Mutating a minibinder against a bacterial ArsR family transcriptional regulator

The target, a bacterial ArsR family regulator: MTKKTESLSMDTLFELAEFFKFFGDTTRIRIIQILLDGEISVNEIAEKLQLEQSVVSHQLRILRTANLVKPRRVGRQIFYSQDDEHIGLIFRTGLSHILHKKEGV

The starting 90-residue minibinder: SKREIQREIRDRFRQLAEILAGNPEKQALLEELGEEVMELPPDDPQEQAALAQEAANEAEALLKGNPDTEELKNELKDLFDELDEAIEAQ

Structure prediction before any mutation:
């Protein structure tokens, strides 16, 4: 059964708009891309992106409060993963759209 | 109590921020960490433990090489150990 979009509250639509804003940052998109391959430590994210650990931690905090990623502690290390499979689906769908437009030039 | 320990941690972050007033970026980050510790998610002990450890790690990195902060840094380490025990005990 198709979900009825005309029954969605304005509060839900506002939440959806805010949700998509969290994807609108290059550093956050790079972090999400890394997390598509599975769980990874904060230190390793910082190394892969060649960013200071504090910058990565700050961006992860933004993503976590938006429910896009979740932490897991192992000893003194903190690992992050996408909150659920929808995060990766959204990233891949958006990327597919971008690449399709480039091919149709 | 866990809440009281969280307040003590925030107070230490605020004192550390005052010591580092000549570095506004570090000062702001220290105050932010204190507020994050006050806002740990109340119903998820595993997430609480992860976020508390992340705050402790970031504090250690921010304070590295600052001898004027050594006493408060040691107090903060002890308080994070107490917080860890309180989280585990709930």
């Amino acid at each position: 059964m198709t979900k009825k979009t005309e029954s969605l509250s304005m509060d839900t639509l506002f939440e959806l708009a805010e949700f998509f804003k969290f994807f609108g940052d290059t550093t956050r998109i790079r972090i999400i891309q890394i997390l598509l391959d599975g769980e990874i430590s904060v230190n390793e994210i910082a190394e892969k992106l060649q960013l200071e650990q504090s910058v990565v931690s700050h961006q992860l905090r933004i993503l976590r409060t938006a429910n896009l990623v979740k932490p897991r502690r192992v000893g003194r290390q903190i690992f992050y993963s996408q909150d659920d499979e929808h995060i990766g689906l959204i990233f891949r769908t958006g990327l597919s759209h971008i690449l399709h437009k480039k091919e149709g030039v | 109590s866990k809440r009281e320990i969280q307040r003590e941690i925030r107070d230490r972050f605020r004192q550390l921020a005052e010591i580092l007033a000549g570095n506004p970026e570090k000062q702001a980050l220290l105050e932010e960490l204190g507020e994050e510790v006050m806002e740990l998610p109340p119903d998820d002990p595993q997430e609480q433990a992860a976020l508390a450890q992340e705050a402790a790690n970031e504090a250690e990195a921010l304070l590295k090489g600052n001898p004027d902060t050594e006493e408060l840094k040691n107090e903060l380490k002890d308080l994070f150990d107490e917080l860890d025990e309180a989280i585990e005990a709930q």

The target site combined a helical stretch bearing Ser57, His58, Arg61 and Arg64 with strands and a loop bearing Pro71, Arg73, Arg76, Ile78 and Tyr80. The binder met this arginine-rich surface mainly with helix 3, flanked by acidic residues from helices 2 and 4. All structures and binding effects described here were computed, not measured. Each variant was made from the parent sequence, meaning the best design up to that point.

1. A49P and Q53V changed binder helix 3, where Ala49 grazed target Arg73, and Gln53 hydrogen-bonded to that arginine and packed against it, Arg76 and Ile78. Predicted affinity fell. No reliable binding pose emerged. Proline may have disturbed the helix, and valine cannot make glutamine's hydrogen bond, but the two effects were not separated.

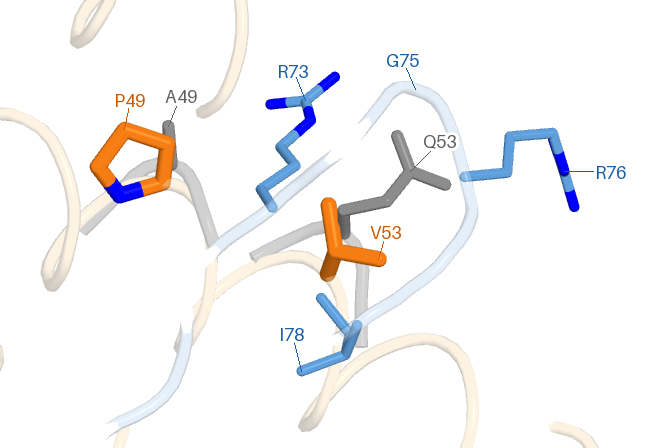
Q53V and A49P near target Arg73, Arg76 and Ile78, with old side chains gray, new ones orange and target residues blue. Dashes in these pictures mark polar contacts in a single prediction; the description keeps to bonds found in a majority of the models.

2. E36W and A50E replaced binder Glu36, salt-bridged from helix 2 to target Arg61 and Arg64, and Ala50, which rested against target Pro71 and Arg73. Predicted affinity was essentially unchanged, and the parent sequence stayed. Trp36 lay against Arg61 and Arg64, and Glu50 against Pro71. Binder Glu58 and Ala61 gained packing on the target helix while Glu54 lost its hydrogen bond to target Tyr80, so gains and losses may have cancelled.

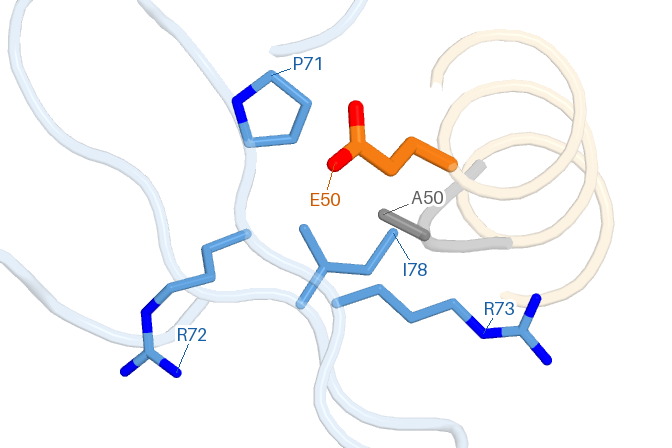
A50E beside target Pro71, Arg73 and Ile78.

3. E47K and E71A altered binder Glu47, which only brushed target Arg64 and Pro71, and Glu71, a helix 4 residue with no lasting target contact. The pair was expected to hurt binding. The binder could not be placed with confidence, perhaps because a less negative surface suited this positive site less well.

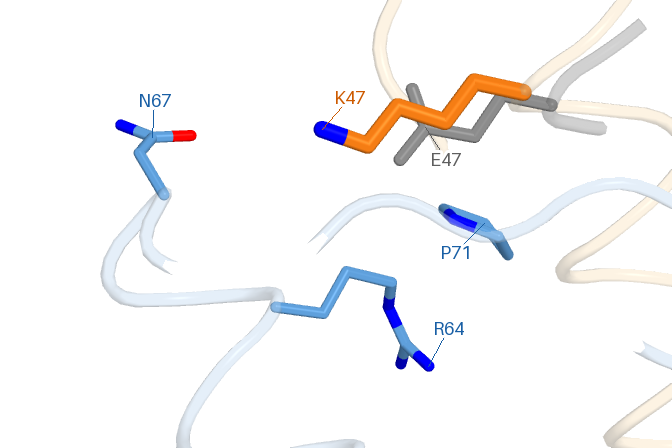
E47K near target Arg64, Asn67 and Pro71.

4. E60R reversed the charge of binder Glu60, which formed a salt bridge from helix 3 to target Arg76. The modelled interface deteriorated. The pose became uncertain, plausibly because an attractive pair had turned into two repelling arginines.

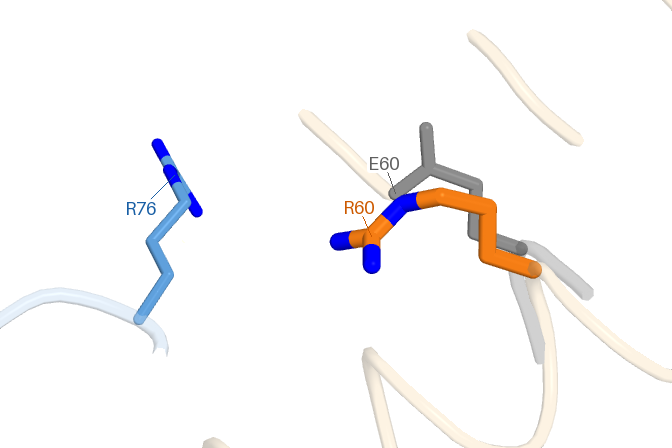
E60R beside target Arg76.

5. E36Q substituted a neutral amide for the binder carboxylate that bridged target Arg61 and Arg64. Predicted affinity rose, and this variant became the parent sequence. Gln36 hydrogen-bonded to Arg61. The contacts do not explain why that was preferable to the salt bridges.

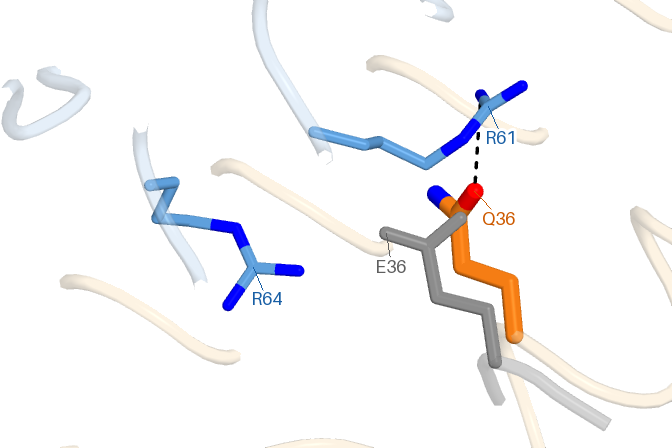
E36Q beside target Arg61 and Arg64.

6. E54D shortened binder Glu54 in helix 3, which packed against target Ile78 and Tyr80 and hydrogen-bonded to the tyrosine. The mutation was expected to hurt. No dependable pose was found. Aspartate keeps the charge but is one methylene shorter, so it may have reached Tyr80 poorly in this parent sequence.

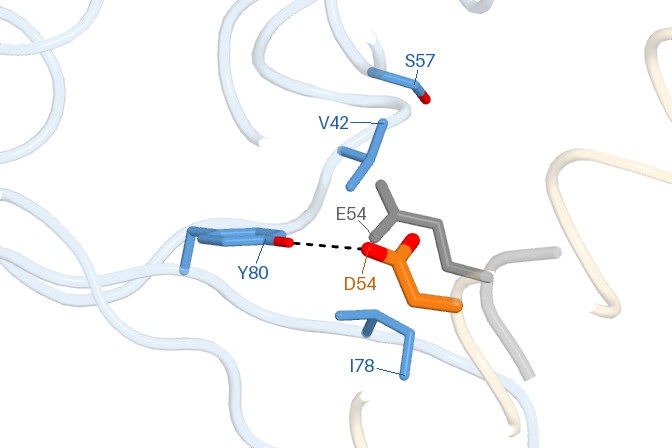
E54D among target Ser57, Ile78 and Tyr80.

7. A50I and E54D changed binder positions one helical turn apart: Ala50, against target Pro71 and Arg73, and Glu54, against target Ile78 and Tyr80. The modelled interface improved greatly, and both mutations were carried forward. Ile50 packed against Pro71, while Asp54 kept the glutamate's packing and hydrogen bond. Binder Leu29 now met target His58, Gln36 hydrogen-bonded to target Arg64, and the Ala49 backbone hydrogen-bonded to target Arg73. Since E54D alone had been unfavorable, the larger hydrophobic residue may have seated the helix so that aspartate fitted. A50I was not tested alone.

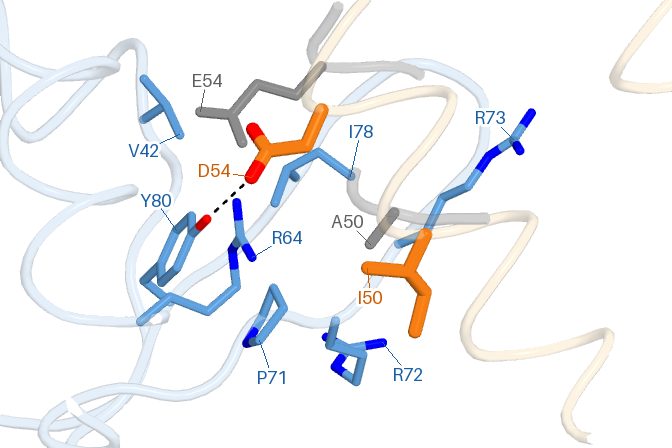
A50I and E54D with target Arg64, Pro71, Arg73, Ile78 and Tyr80.

8. L33W enlarged binder Leu33, a helix 2 residue lying against target Arg61. Predicted affinity fell sharply. No convincing complex formed, suggesting that the rigid indole did not fit the space leucine had occupied.

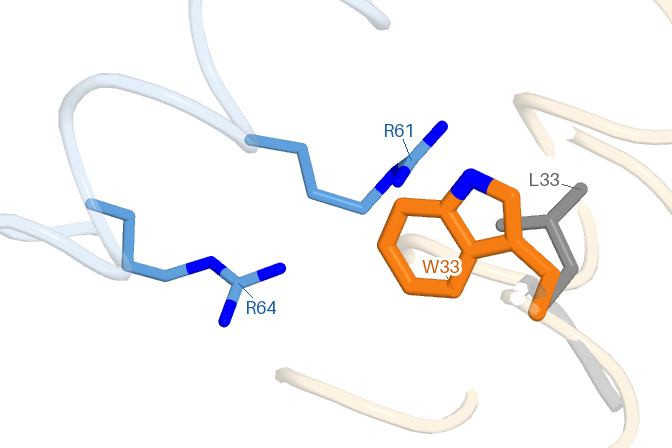
L33W laid onto the earlier design's pose, near target Arg61 and Arg64.

9. Q53E put a charge on binder Gln53, which hydrogen-bonded to target Arg73 and nestled among Arg73, Arg76 and Ile78. The modelled interface deteriorated badly. The binder had no well-defined placement. Despite the nearby arginines, stripping water from a carboxylate in such a packed spot may have cost more than charge pairing returned.

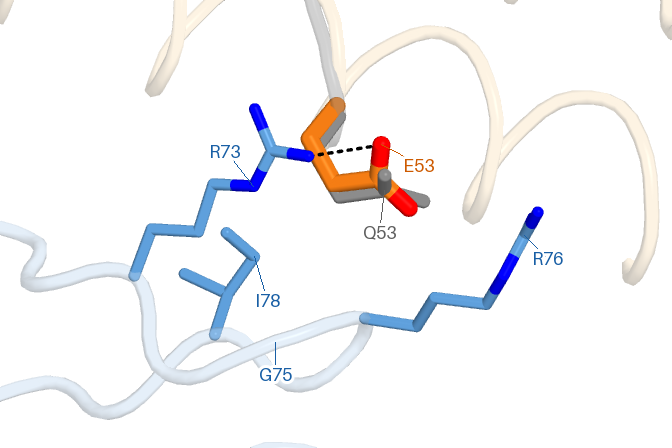
Q53E among target Arg73, Arg76 and Ile78.

10. L33M and I50P replaced two hydrophobic binder contacts, Leu33 on target Arg61 and Ile50 on target Pro71. Together they were expected to hurt severely. The pose was unresolved. Proline within helix 3 is the likelier cause, since it lacks a backbone hydrogen-bond donor, though the more flexible methionine could have contributed.

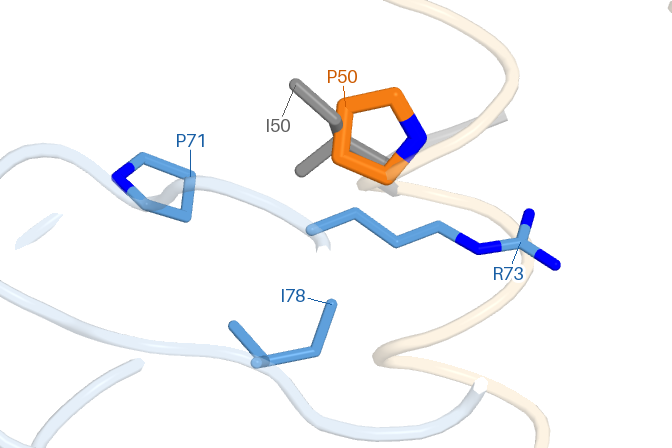
I50P laid onto the earlier design's pose, near target Pro71, Arg73 and Ile78.

11. N57Q lengthened binder Asn57, whose amide hydrogen-bonded to the backbone of target Arg76. Predicted affinity fell steeply. No trustworthy pose remained. A backbone partner has little freedom to adjust, so the extra methylene probably put the amide out of position.

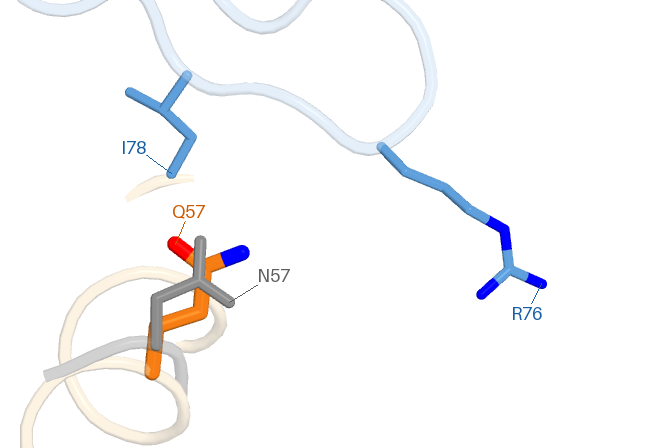
N57Q beside target Arg76 and Ile78.

12. K64P changed binder Lys64, in the loop after helix 3, which had no persistent target contact. The modelled interface deteriorated markedly. Pro64 also stayed clear of the target, but binder Asp54 lost its packing against target Ile78. A constrained loop may have shifted the binding helix.

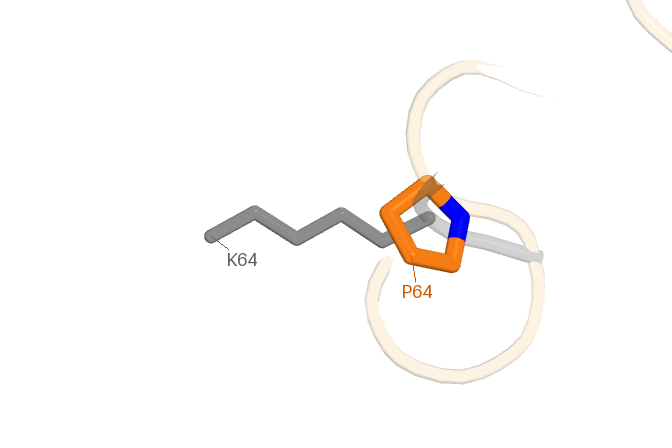
K64P, with no target residue close enough to draw.

13. I50Y and E58K replaced binder Ile50, on target Pro71, and Glu58, which touched target Ser57 and formed a salt bridge with Arg61. Predicted affinity fell a long way. The binder could not be reliably positioned. Lysine probably repelled Arg61, and tyrosine may have been too bulky, but neither was tested separately.

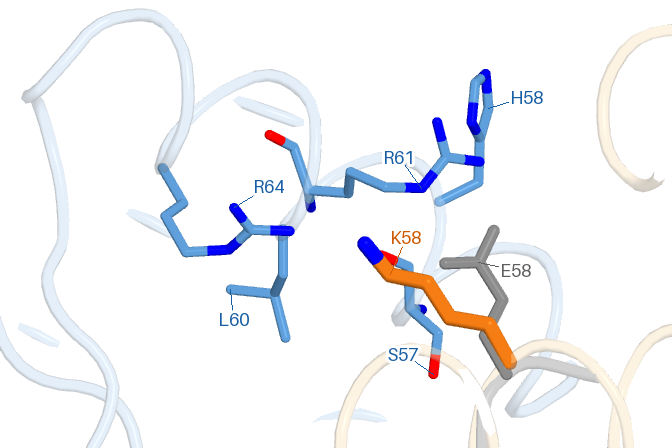
E58K laid onto the earlier design's pose, near target Ser57, His58 and Arg61.

14. Q36E restored the original glutamate in place of binder Gln36, which by now hydrogen-bonded to target Arg64. The reversal was expected to help, and it entered the parent sequence. Glu36 packed against target Arg61 and formed a salt bridge with Arg64. Glutamine had been favored earlier, so the intervening mutations at 50 and 54 may have placed this position better for a charge.

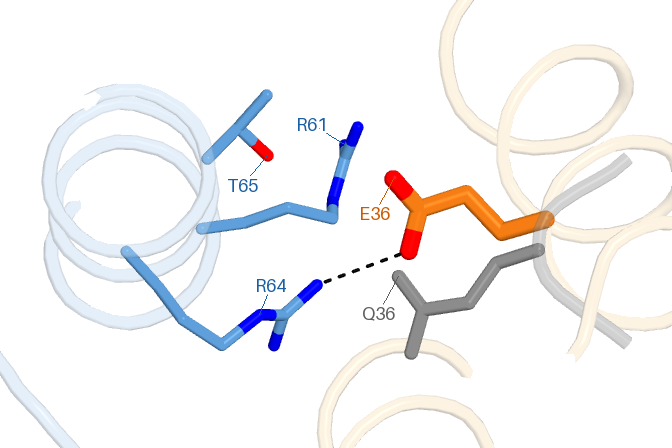
Q36E beside target Arg61, Arg64 and Thr65.

15. E71A, this time alone, trimmed binder Glu71, which had no stable contact with the target. Predicted affinity held about level, and the mutation was not kept. Ala71 found no partner either. This points to E47K as the problem in variant 3, although the parent sequence differed.

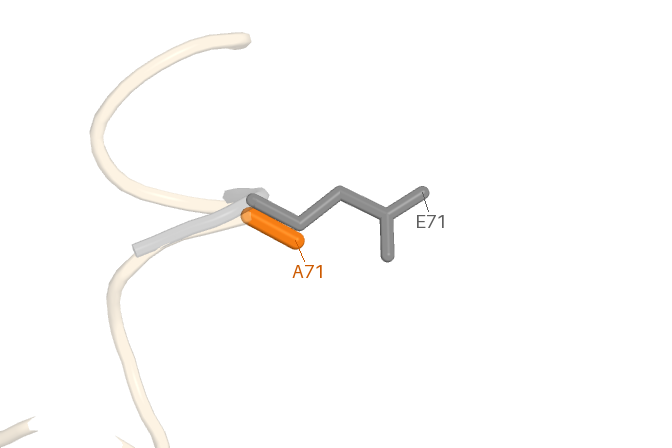
E71A, with no target residue within drawing range.

16. A28G removed the methyl group of binder Ala28, a helix 2 residue without a regular target partner. The modelled interface was about as good as before, and the parent sequence was retained. Gly28 likewise made no steady contact, and any added flexibility appeared to be tolerated.

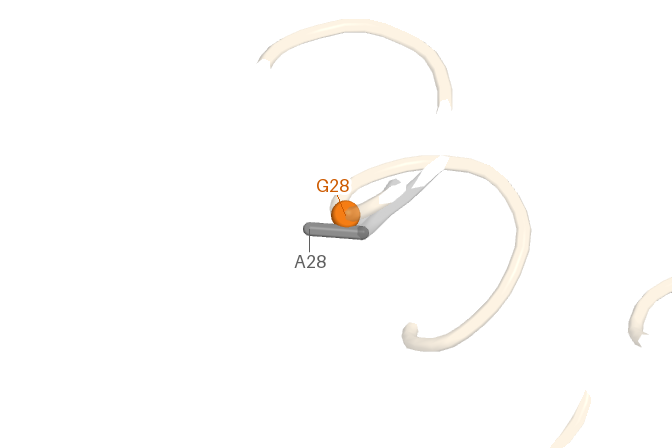
A28G, with no target residue near enough to show.

The best design differed from the start only by A50I and E54D, with a confidently modelled interface and much higher predicted affinity.

Its sequence: SKREIQREIRDRFRQLAEILAGNPEKQALLEELGEEVMELPPDDPQEQAILAQDAANEAEALLKGNPDTEELKNELKDLFDELDEAIEAQ

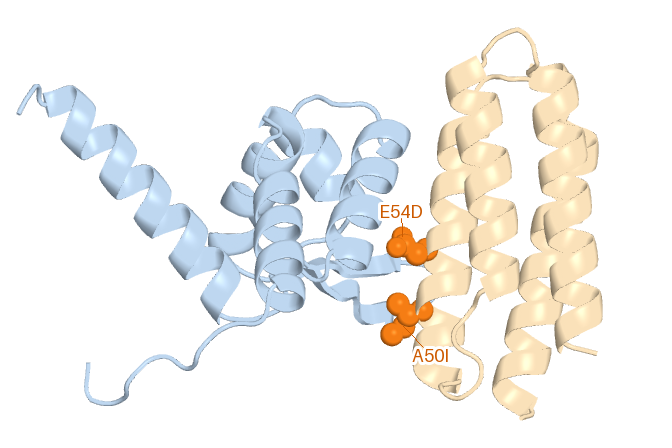
The final complex, with the target pale blue, the binder pale orange and the side chains changed by A50I and E54D as orange spheres.

Overall, the predictions favored a closely fitted helix 3 against the target's strands and loop. That meant hydrophobic Ile50 on target Pro71, paired with short, acidic Asp54, which in the final model engaged target Arg64, Ile78 and Tyr80. Neutral amides suited the neighboring positions: binder Gln53 for target Arg73, and the shorter Asn57 for the backbone of target Arg76.

Around this core, the models favored acids facing the target's arginines. Binder Glu32 and Glu58 paired with Arg61, Glu36 with Arg64, Asp81 with Arg76 and Asp84 with Arg73, while binder Leu29, Leu33, Leu51 and Leu62 packed along the target helix. The predictions argued against turning interface acids into bases, putting proline in or just after helix 3, and using tryptophan at 33, glutamate at 53 or glutamine at 57. Preferences at binder positions 36 and 54 depended on the surrounding sequence, so such mutations are worth retesting when other interface residues change.